Client: Which surface does the minibinder cover on this MmoB/DmpM family protein from Mycobacteriaceae?

Target sequence: MTEIEPRVRMVGIDLQDTDEARSIIDALEQDNPDAVIRRMPGMVKVQGPRKLVLLRSTVEELRGQEWDTQDLQLSLISLSGNVSSWDEDEIVLEWEH

Starting binder sequence: SLSKKEIYDIMKEMFEEKRSLLSEYNIRIFEEYLKLVEEEENPDAVAEIFYFFKKYYRFLFGQ

Folding the sequences together gives this model.
């Protein structure tokens, strides 16, 4: 019997491939174990099923210094999904429909 | 749908049109996109590389 997996709604963050973005990408991987990373020249695509969470605390731990969640905008190429939270502690993308 | 050759030719034309405006860093990035398409045999993967190329191009040039 062929196994059929239901289609999963993905959310995504596309980031510039810069030194600043590296800790952000690593934090996304650490806090979203189901995330899939696709690397292309100049950019990195991070996708997760239904939800992605970017935690300030994890980014700061990996950077070794403070990081403002608003500074995600400096590396951000595009978002796919709905931003359900963007405060001082976290940025959350969720599938709305 | 576009063939691999057509996609490559479009990408090269877009790249060469803007080459004089690009930093050395971004010239290497566009050269890498062209190499990825050239080396890829799967048509769906070629189309995906082209999609990302256009996204990065639009990010740089606001188009």
């Amino acid at each position: 019997m062929t196994e059929i997996e239901p289609r999963v709604r993905m959310v995504g963050i596309d980031l510039q491939d810069t030194d600043e973005a590296r800790s952000i990408i690593d934090a996304l991987e650490q806090d979203n174990p189901d995330a899939v990373i696709r690397r292309m020249p100049g950019m990195v695509k991070v996708q997760g099923p239904r939800k992605l969470v970017l935690l300030r605390s994890t980014v700061e731990e990996l950077r070794g210094q403070e990081w403002d969640t608003q500074d995600l905008q400096l590396s951000l190429i595009s978002l796919s999904g709905n931003v359900s939270s963007w405060d001082e502690d976290e940025i959350v993308l969720e599938w709305e429909h | 749908s576009l063939s691999k050759k057509e996609i490559y030719d479009i990408m090269k034309e877009m790249f060469e049109e803007k080459r004089s405006l690009l930093s050395e860093y971004n010239i290497r990035i566009f050269e890498e996109y062209l190499k990825l398409v050239e080396e890829e045999e799967n048509p769906d993967a070629v189309a995906e590389i082209f999609y990302f190329f256009k996204k990065y191009y639009r990010f740089l040039f606001g188009q």

Consultant: The binder's second and third helices lie over the target's Pro41–Gly42 loop and nearby strands, where nonpolar Met40, Met43 and Ile77 sit among polar Asp14, Gln16, Arg38 and Lys45. The structures are computed, and every effect comes from comparing predicted interfaces, with nothing measured. Each candidate is judged against the parent, the best design so far.

Client: What does Y33R do in the binder's second helix?

Consultant: It is predicted to be very harmful. The parent's Tyr33 rests against the target's Met40 and Pro41 and hydrogen-bonds to the Pro41 backbone. With arginine, no reliable binding arrangement emerges, perhaps because a flexible, charged chain suits this nonpolar patch poorly.

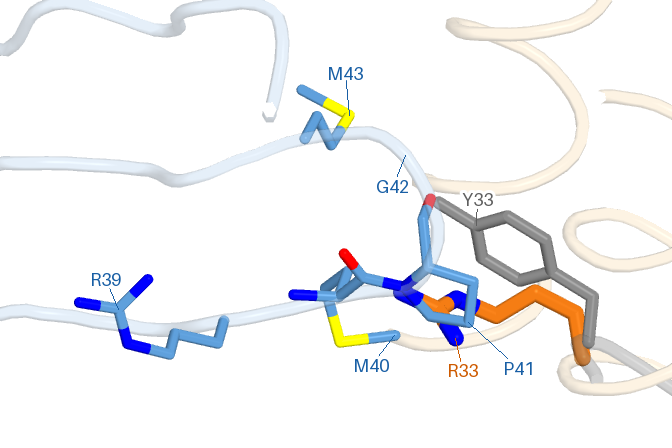
Y33R overlaid on the parent's pose near the target's Met40, Pro41 and Met43, with the old side chain gray, the new one orange and target residues blue. Throughout, dashed lines are the polar contacts of just the one model drawn; the description keeps to bonds found in a majority of the models.

Client: And Y33F?

Consultant: It ranks lower. Phenylalanine still lies against the target's Met40 and Pro41, but the backbone hydrogen bond disappears along with the hydroxyl. That suggests the bond adds something beyond the ring's packing.

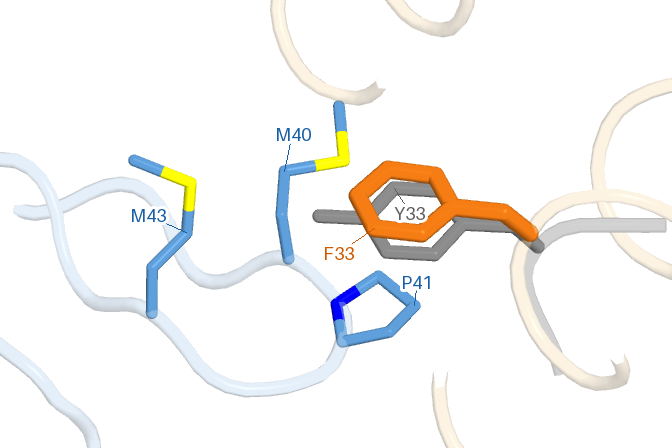
Y33F beside the target's Met40, Pro41 and Met43.

Client: How about Y33N?

Consultant: Predicted binding is much weaker. Asparagine touches the target's Pro41 but loses both Met40 and the backbone bond, probably because it is too short. A new hydrogen bond from the binder's Tyr56 to the target's Gln16 doesn't compensate.

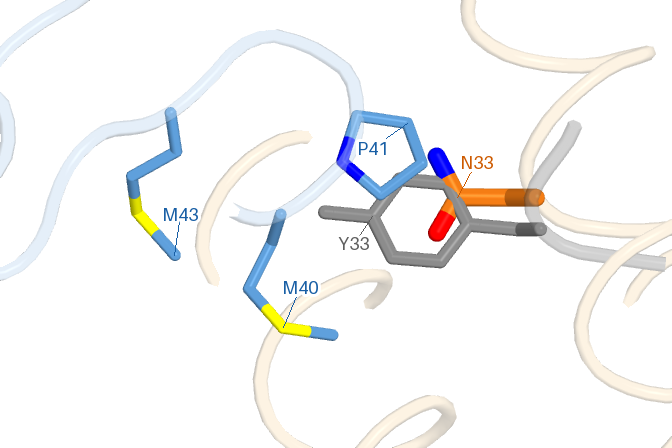
Y33N with the target's Met40, Pro41 and Met43.

Client: In the third helix, what comes of F59R?

Consultant: This candidate ranks lower. Phe59 lies against the target's Gln16 and Ile77. Arginine keeps those contacts and adds hydrogen bonds to Gln16 and the backbone of Leu74 and Leu76. The contacts alone don't explain the drop, though taking a charged group out of water may cost more than those bonds return.

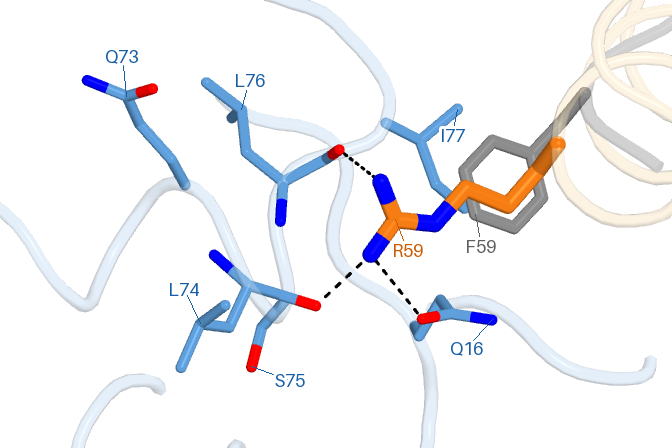
F59R among the target's Gln16, Leu74, Leu76 and Ile77.

Client: What about E48A?

Consultant: It is predicted to be very harmful. Glu48, in the binder's third helix, leans on the target's Arg38 and forms a salt bridge with it. Alanine has neither the reach nor the charge, and the complex can no longer be modelled with confidence.

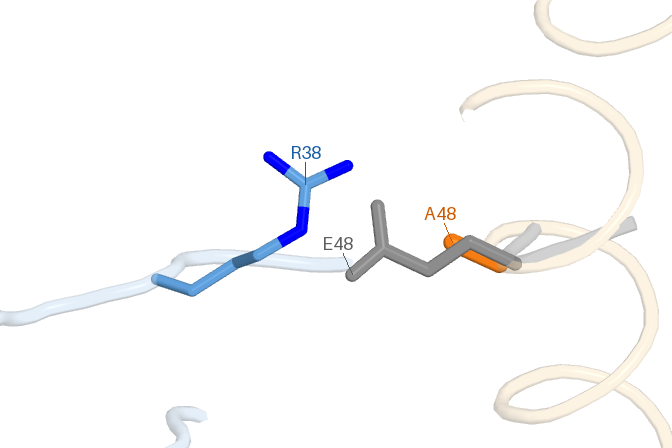
E48A overlaid on the parent's pose by the target's Arg38.

Client: And E48V?

Consultant: It ranks far lower too, again without a dependable placement. Valine offers more bulk than alanine but no polar group for the target's Arg38. In this parent, a short nonpolar side chain seems a poor match for that charged spot.

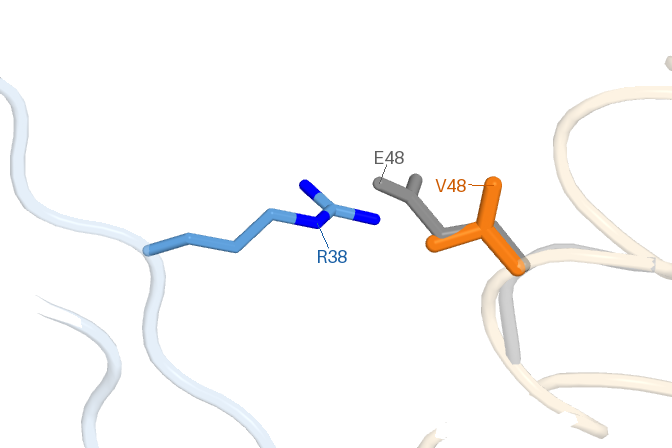
E48V overlaid on the parent's pose next to the target's Arg38.

Client: How do Y25Q and Y33W fare together?

Consultant: Predicted binding is stronger, and this becomes the parent. In the second helix, Gln25 gives up the tyrosine's hydrogen bond to the target's Asp17 backbone and finds no lasting partner. Trp33 keeps Met40, Pro41 and the backbone bond, and also reaches the target's Met43.

Elsewhere, the binder's Phe59 gains the target's Ser75 and Leu76, while the binder's Ile49 leaves Met40 and its Lys55 loses a salt bridge to Asp14. The larger ring, with its NH donor, plausibly helps, but neither swap can be credited separately.

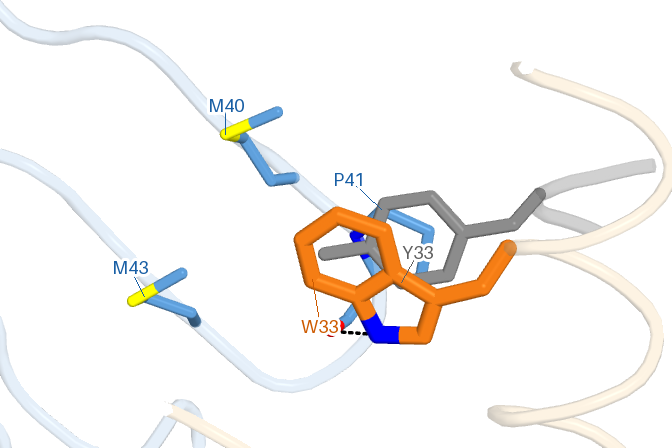
Y33W against the target's Met40, Pro41 and Met43.

Client: What happens with E32L and Y56S?

Consultant: The pair ranks far lower. Leu32, in the second helix, touches the target's Pro41 just as glutamate does. In the third helix, Tyr56 covers the target's Gly42 and Ile77, whereas serine holds no consistent contact. Losing that cover is the likelier cause, although the swaps aren't separated.

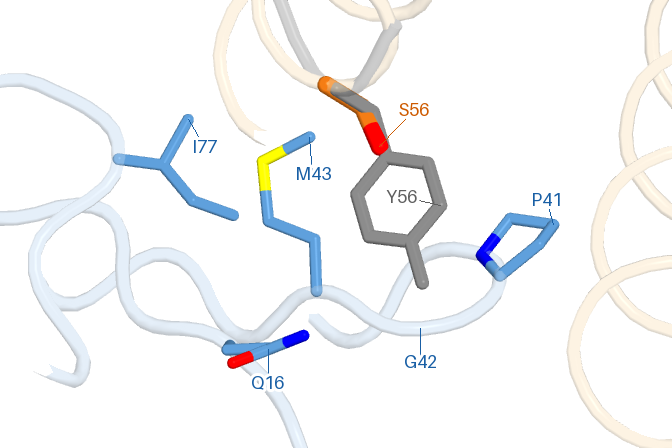
Y56S near the target's Gln16, Gly42 and Ile77.

Client: What does W33I do?

Consultant: It is predicted to be very harmful. Tryptophan's contacts with the target's Met40, Pro41 and Met43 give way to an uncertain pose. Isoleucine is nonpolar but has no broad ring or side-chain hydrogen-bond donor, so greasiness alone seems insufficient here.

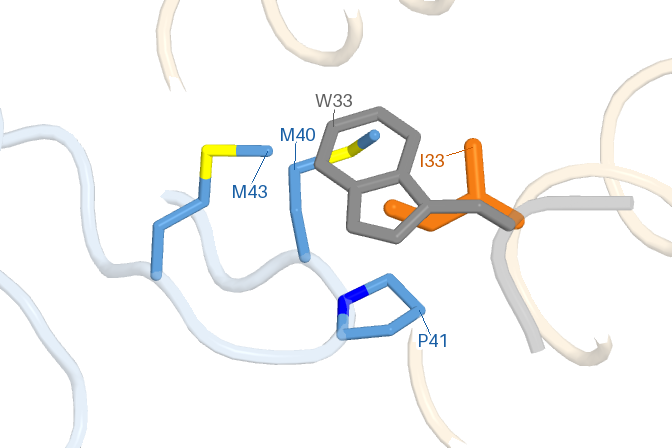
W33I by the target's Met40, Pro41 and Met43.

Client: And L36A with Y56E?

Consultant: Predicted binding is much weaker, and the binder finds no convincing position. Leu36, in the second helix, sits against the target's Pro41, and Tyr56 against Gly42 and Ile77. One swap shrinks a nonpolar side chain and the other brings charge to a largely nonpolar patch. Either could be responsible, or both.

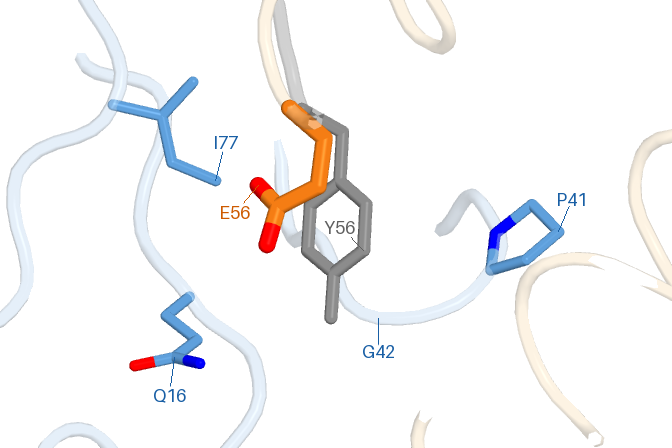
Y56E overlaid on the parent's pose near the target's Gln16, Gly42 and Ile77.

Client: How does K55A compare?

Consultant: It ranks higher and is carried forward. In this parent, the third helix's Lys55 no longer pairs with the target's Asp14 and only rests on Ser78. Alanine just grazes the target's Ile77. New contacts hardly explain the gain, but shedding a flexible, unpaired charge may help, as may alanine's preference for helices.

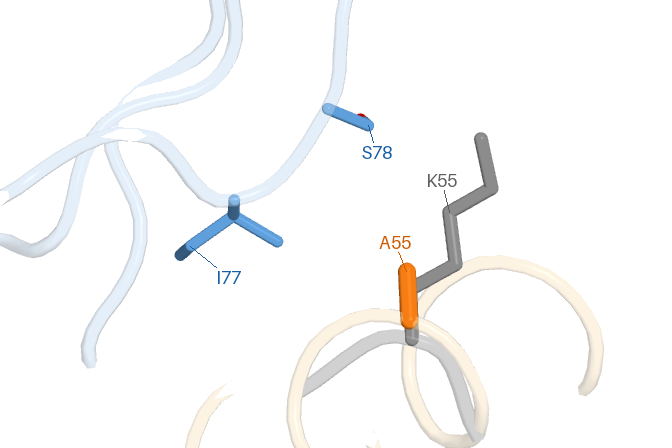
K55A beside the target's Ile77 and Ser78.

Client: What about A55S?

Consultant: That swap is predicted to be harmful. Serine brushes the target's Ile77 as lightly as alanine does, so contacts don't distinguish them. Its hydroxyl may be less comfortable beside isoleucine, and serine supports a helix less well.

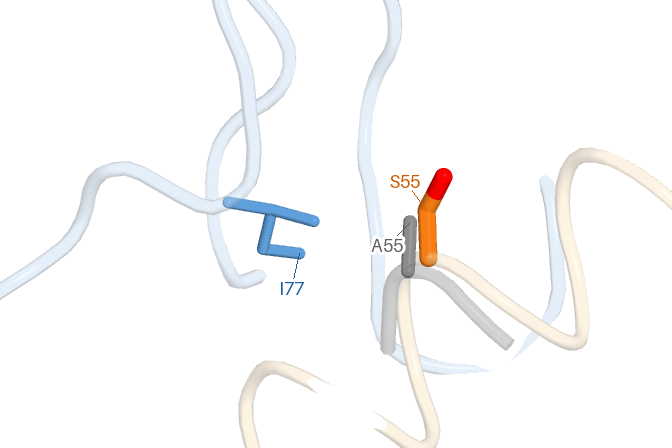
A55S next to the target's Ile77.

Client: What comes of F52D?

Consultant: Predicted binding is stronger, making this the new parent. Phe52, in the third helix, lies across the target's Met40, Met43 and Lys45. Aspartate lets go of the methionines but stays against Lys45 and forms a salt bridge with it. That pairing apparently outweighs both the lost packing and the like charge of the target's nearby Asp14.

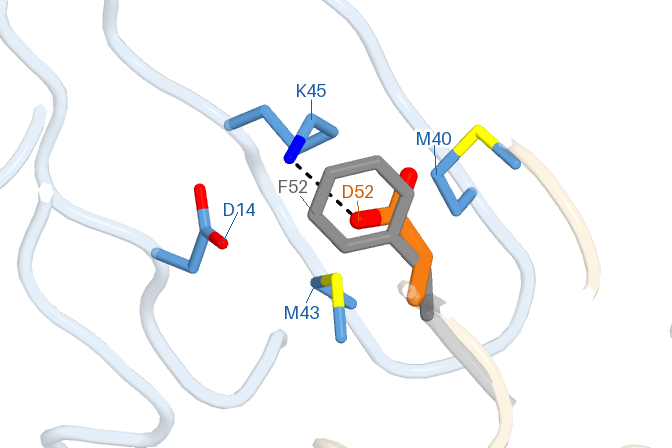
F52D among the target's Asp14, Met40, Met43 and Lys45.

Client: How do I29Y and W33M do together?

Consultant: They rank far lower, with no trustworthy pose. In the parent's second helix, Ile29 fits against the target's Pro41 and Gly42, where tyrosine might be too bulky. Methionine lacks Trp33's ring and its donor for the Pro41 backbone. That fits the other swaps at position 33, but the blame can't be divided.

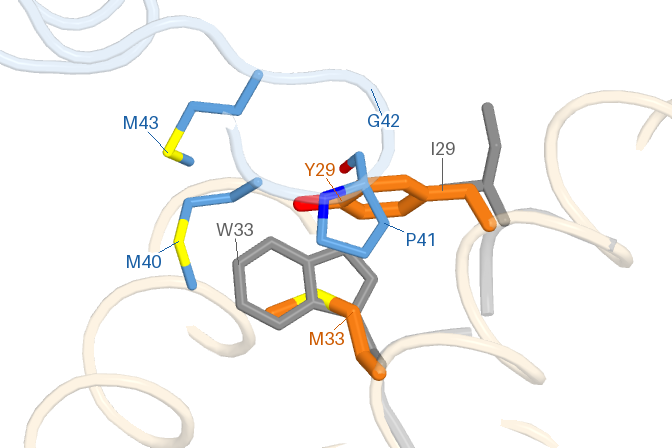
I29Y and W33M overlaid on the parent's pose around the target's Met40, Pro41, Gly42 and Met43.

Client: And E48Q?

Consultant: It is predicted to be harmless, with no clear gain, so Glu48 stays. Glutamine loses the salt bridge to the target's Arg38 and only skims Lys45, so that bridge looks dispensable here. Glutamine may succeed where alanine and valine don't because it keeps length and polarity. However, those swaps belong to an earlier parent, and the binder's Asp52 may now share the load.

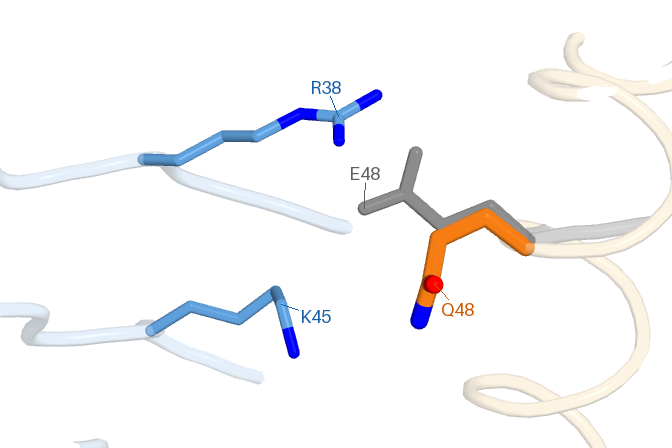
E48Q with the target's Arg38 and Lys45.

Client: What does E32D do?

Consultant: It ranks about level, and the parent stands. The shorter aspartate touches the target's Pro41 just as glutamate does, so this contact seems to need little reach.

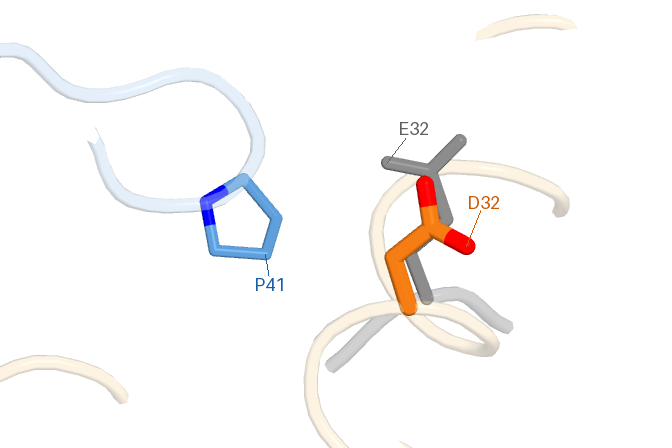
E32D beside the target's Pro41.

Client: And E32S?

Consultant: Predicted binding is essentially unchanged, and Glu32 stays. Serine also keeps the contact with the target's Pro41, suggesting that charge is unnecessary here too.

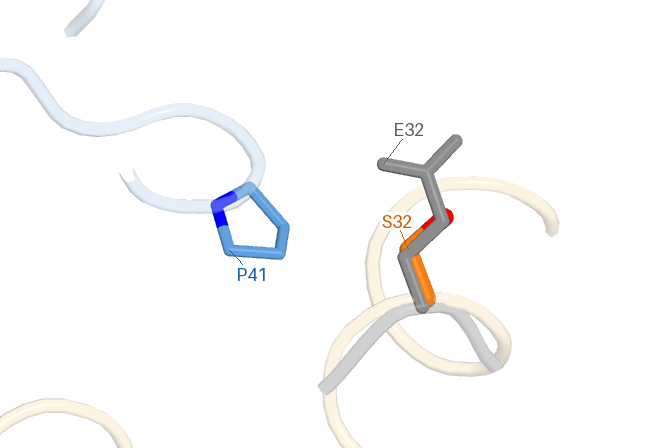
E32S next to the target's Pro41.

Client: Which design is best overall?

Consultant: The one carrying Y25Q, Y33W, F52D and K55A. It ranks far higher than the start, and its interface is predicted with confidence.

Final binder sequence: SLSKKEIYDIMKEMFEEKRSLLSEQNIRIFEEWLKLVEEEENPDAVAEIFYDFKAYYRFLFGQ

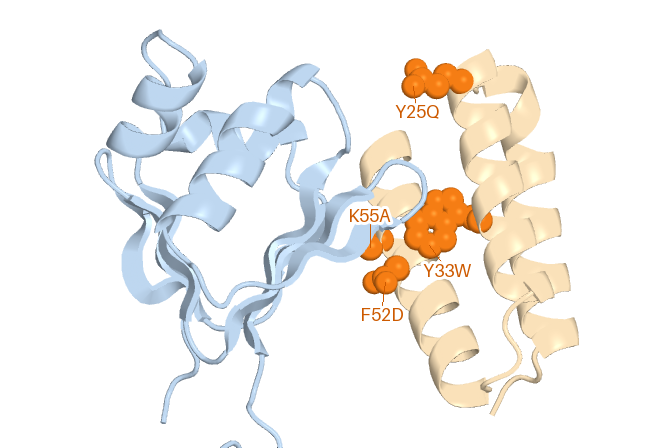
The whole final complex, with the target pale blue, the binder pale orange and the side chains that differ from the start as orange spheres.

Client: So what does this target want from a binder?

Consultant: The predictions favor a large aromatic side chain at binder position 33 that covers the target's Met40 and Pro41 and donates a hydrogen bond to the Pro41 backbone. The best design uses tryptophan, which also reaches Met43. The binder's Ile29, Leu36 and Tyr56 complete the cover of that loop and look worth keeping, though the evidence comes only from paired swaps.

In the third helix, they favor aspartate at 52 facing the target's Lys45, alanine at 55, and phenylalanine at 59 against Gln16 and the stretch from Leu74 to Ile77. Position 48 suits a long polar side chain, glutamate or, in the best design's setting, glutamine. Position 32 accepts glutamate, aspartate or serine.

They argue against nonaromatic residues at 33 or a ring without a donor, short nonpolar residues at 48, lysine or serine at 55, and arginine at 59, despite its extra hydrogen bonds.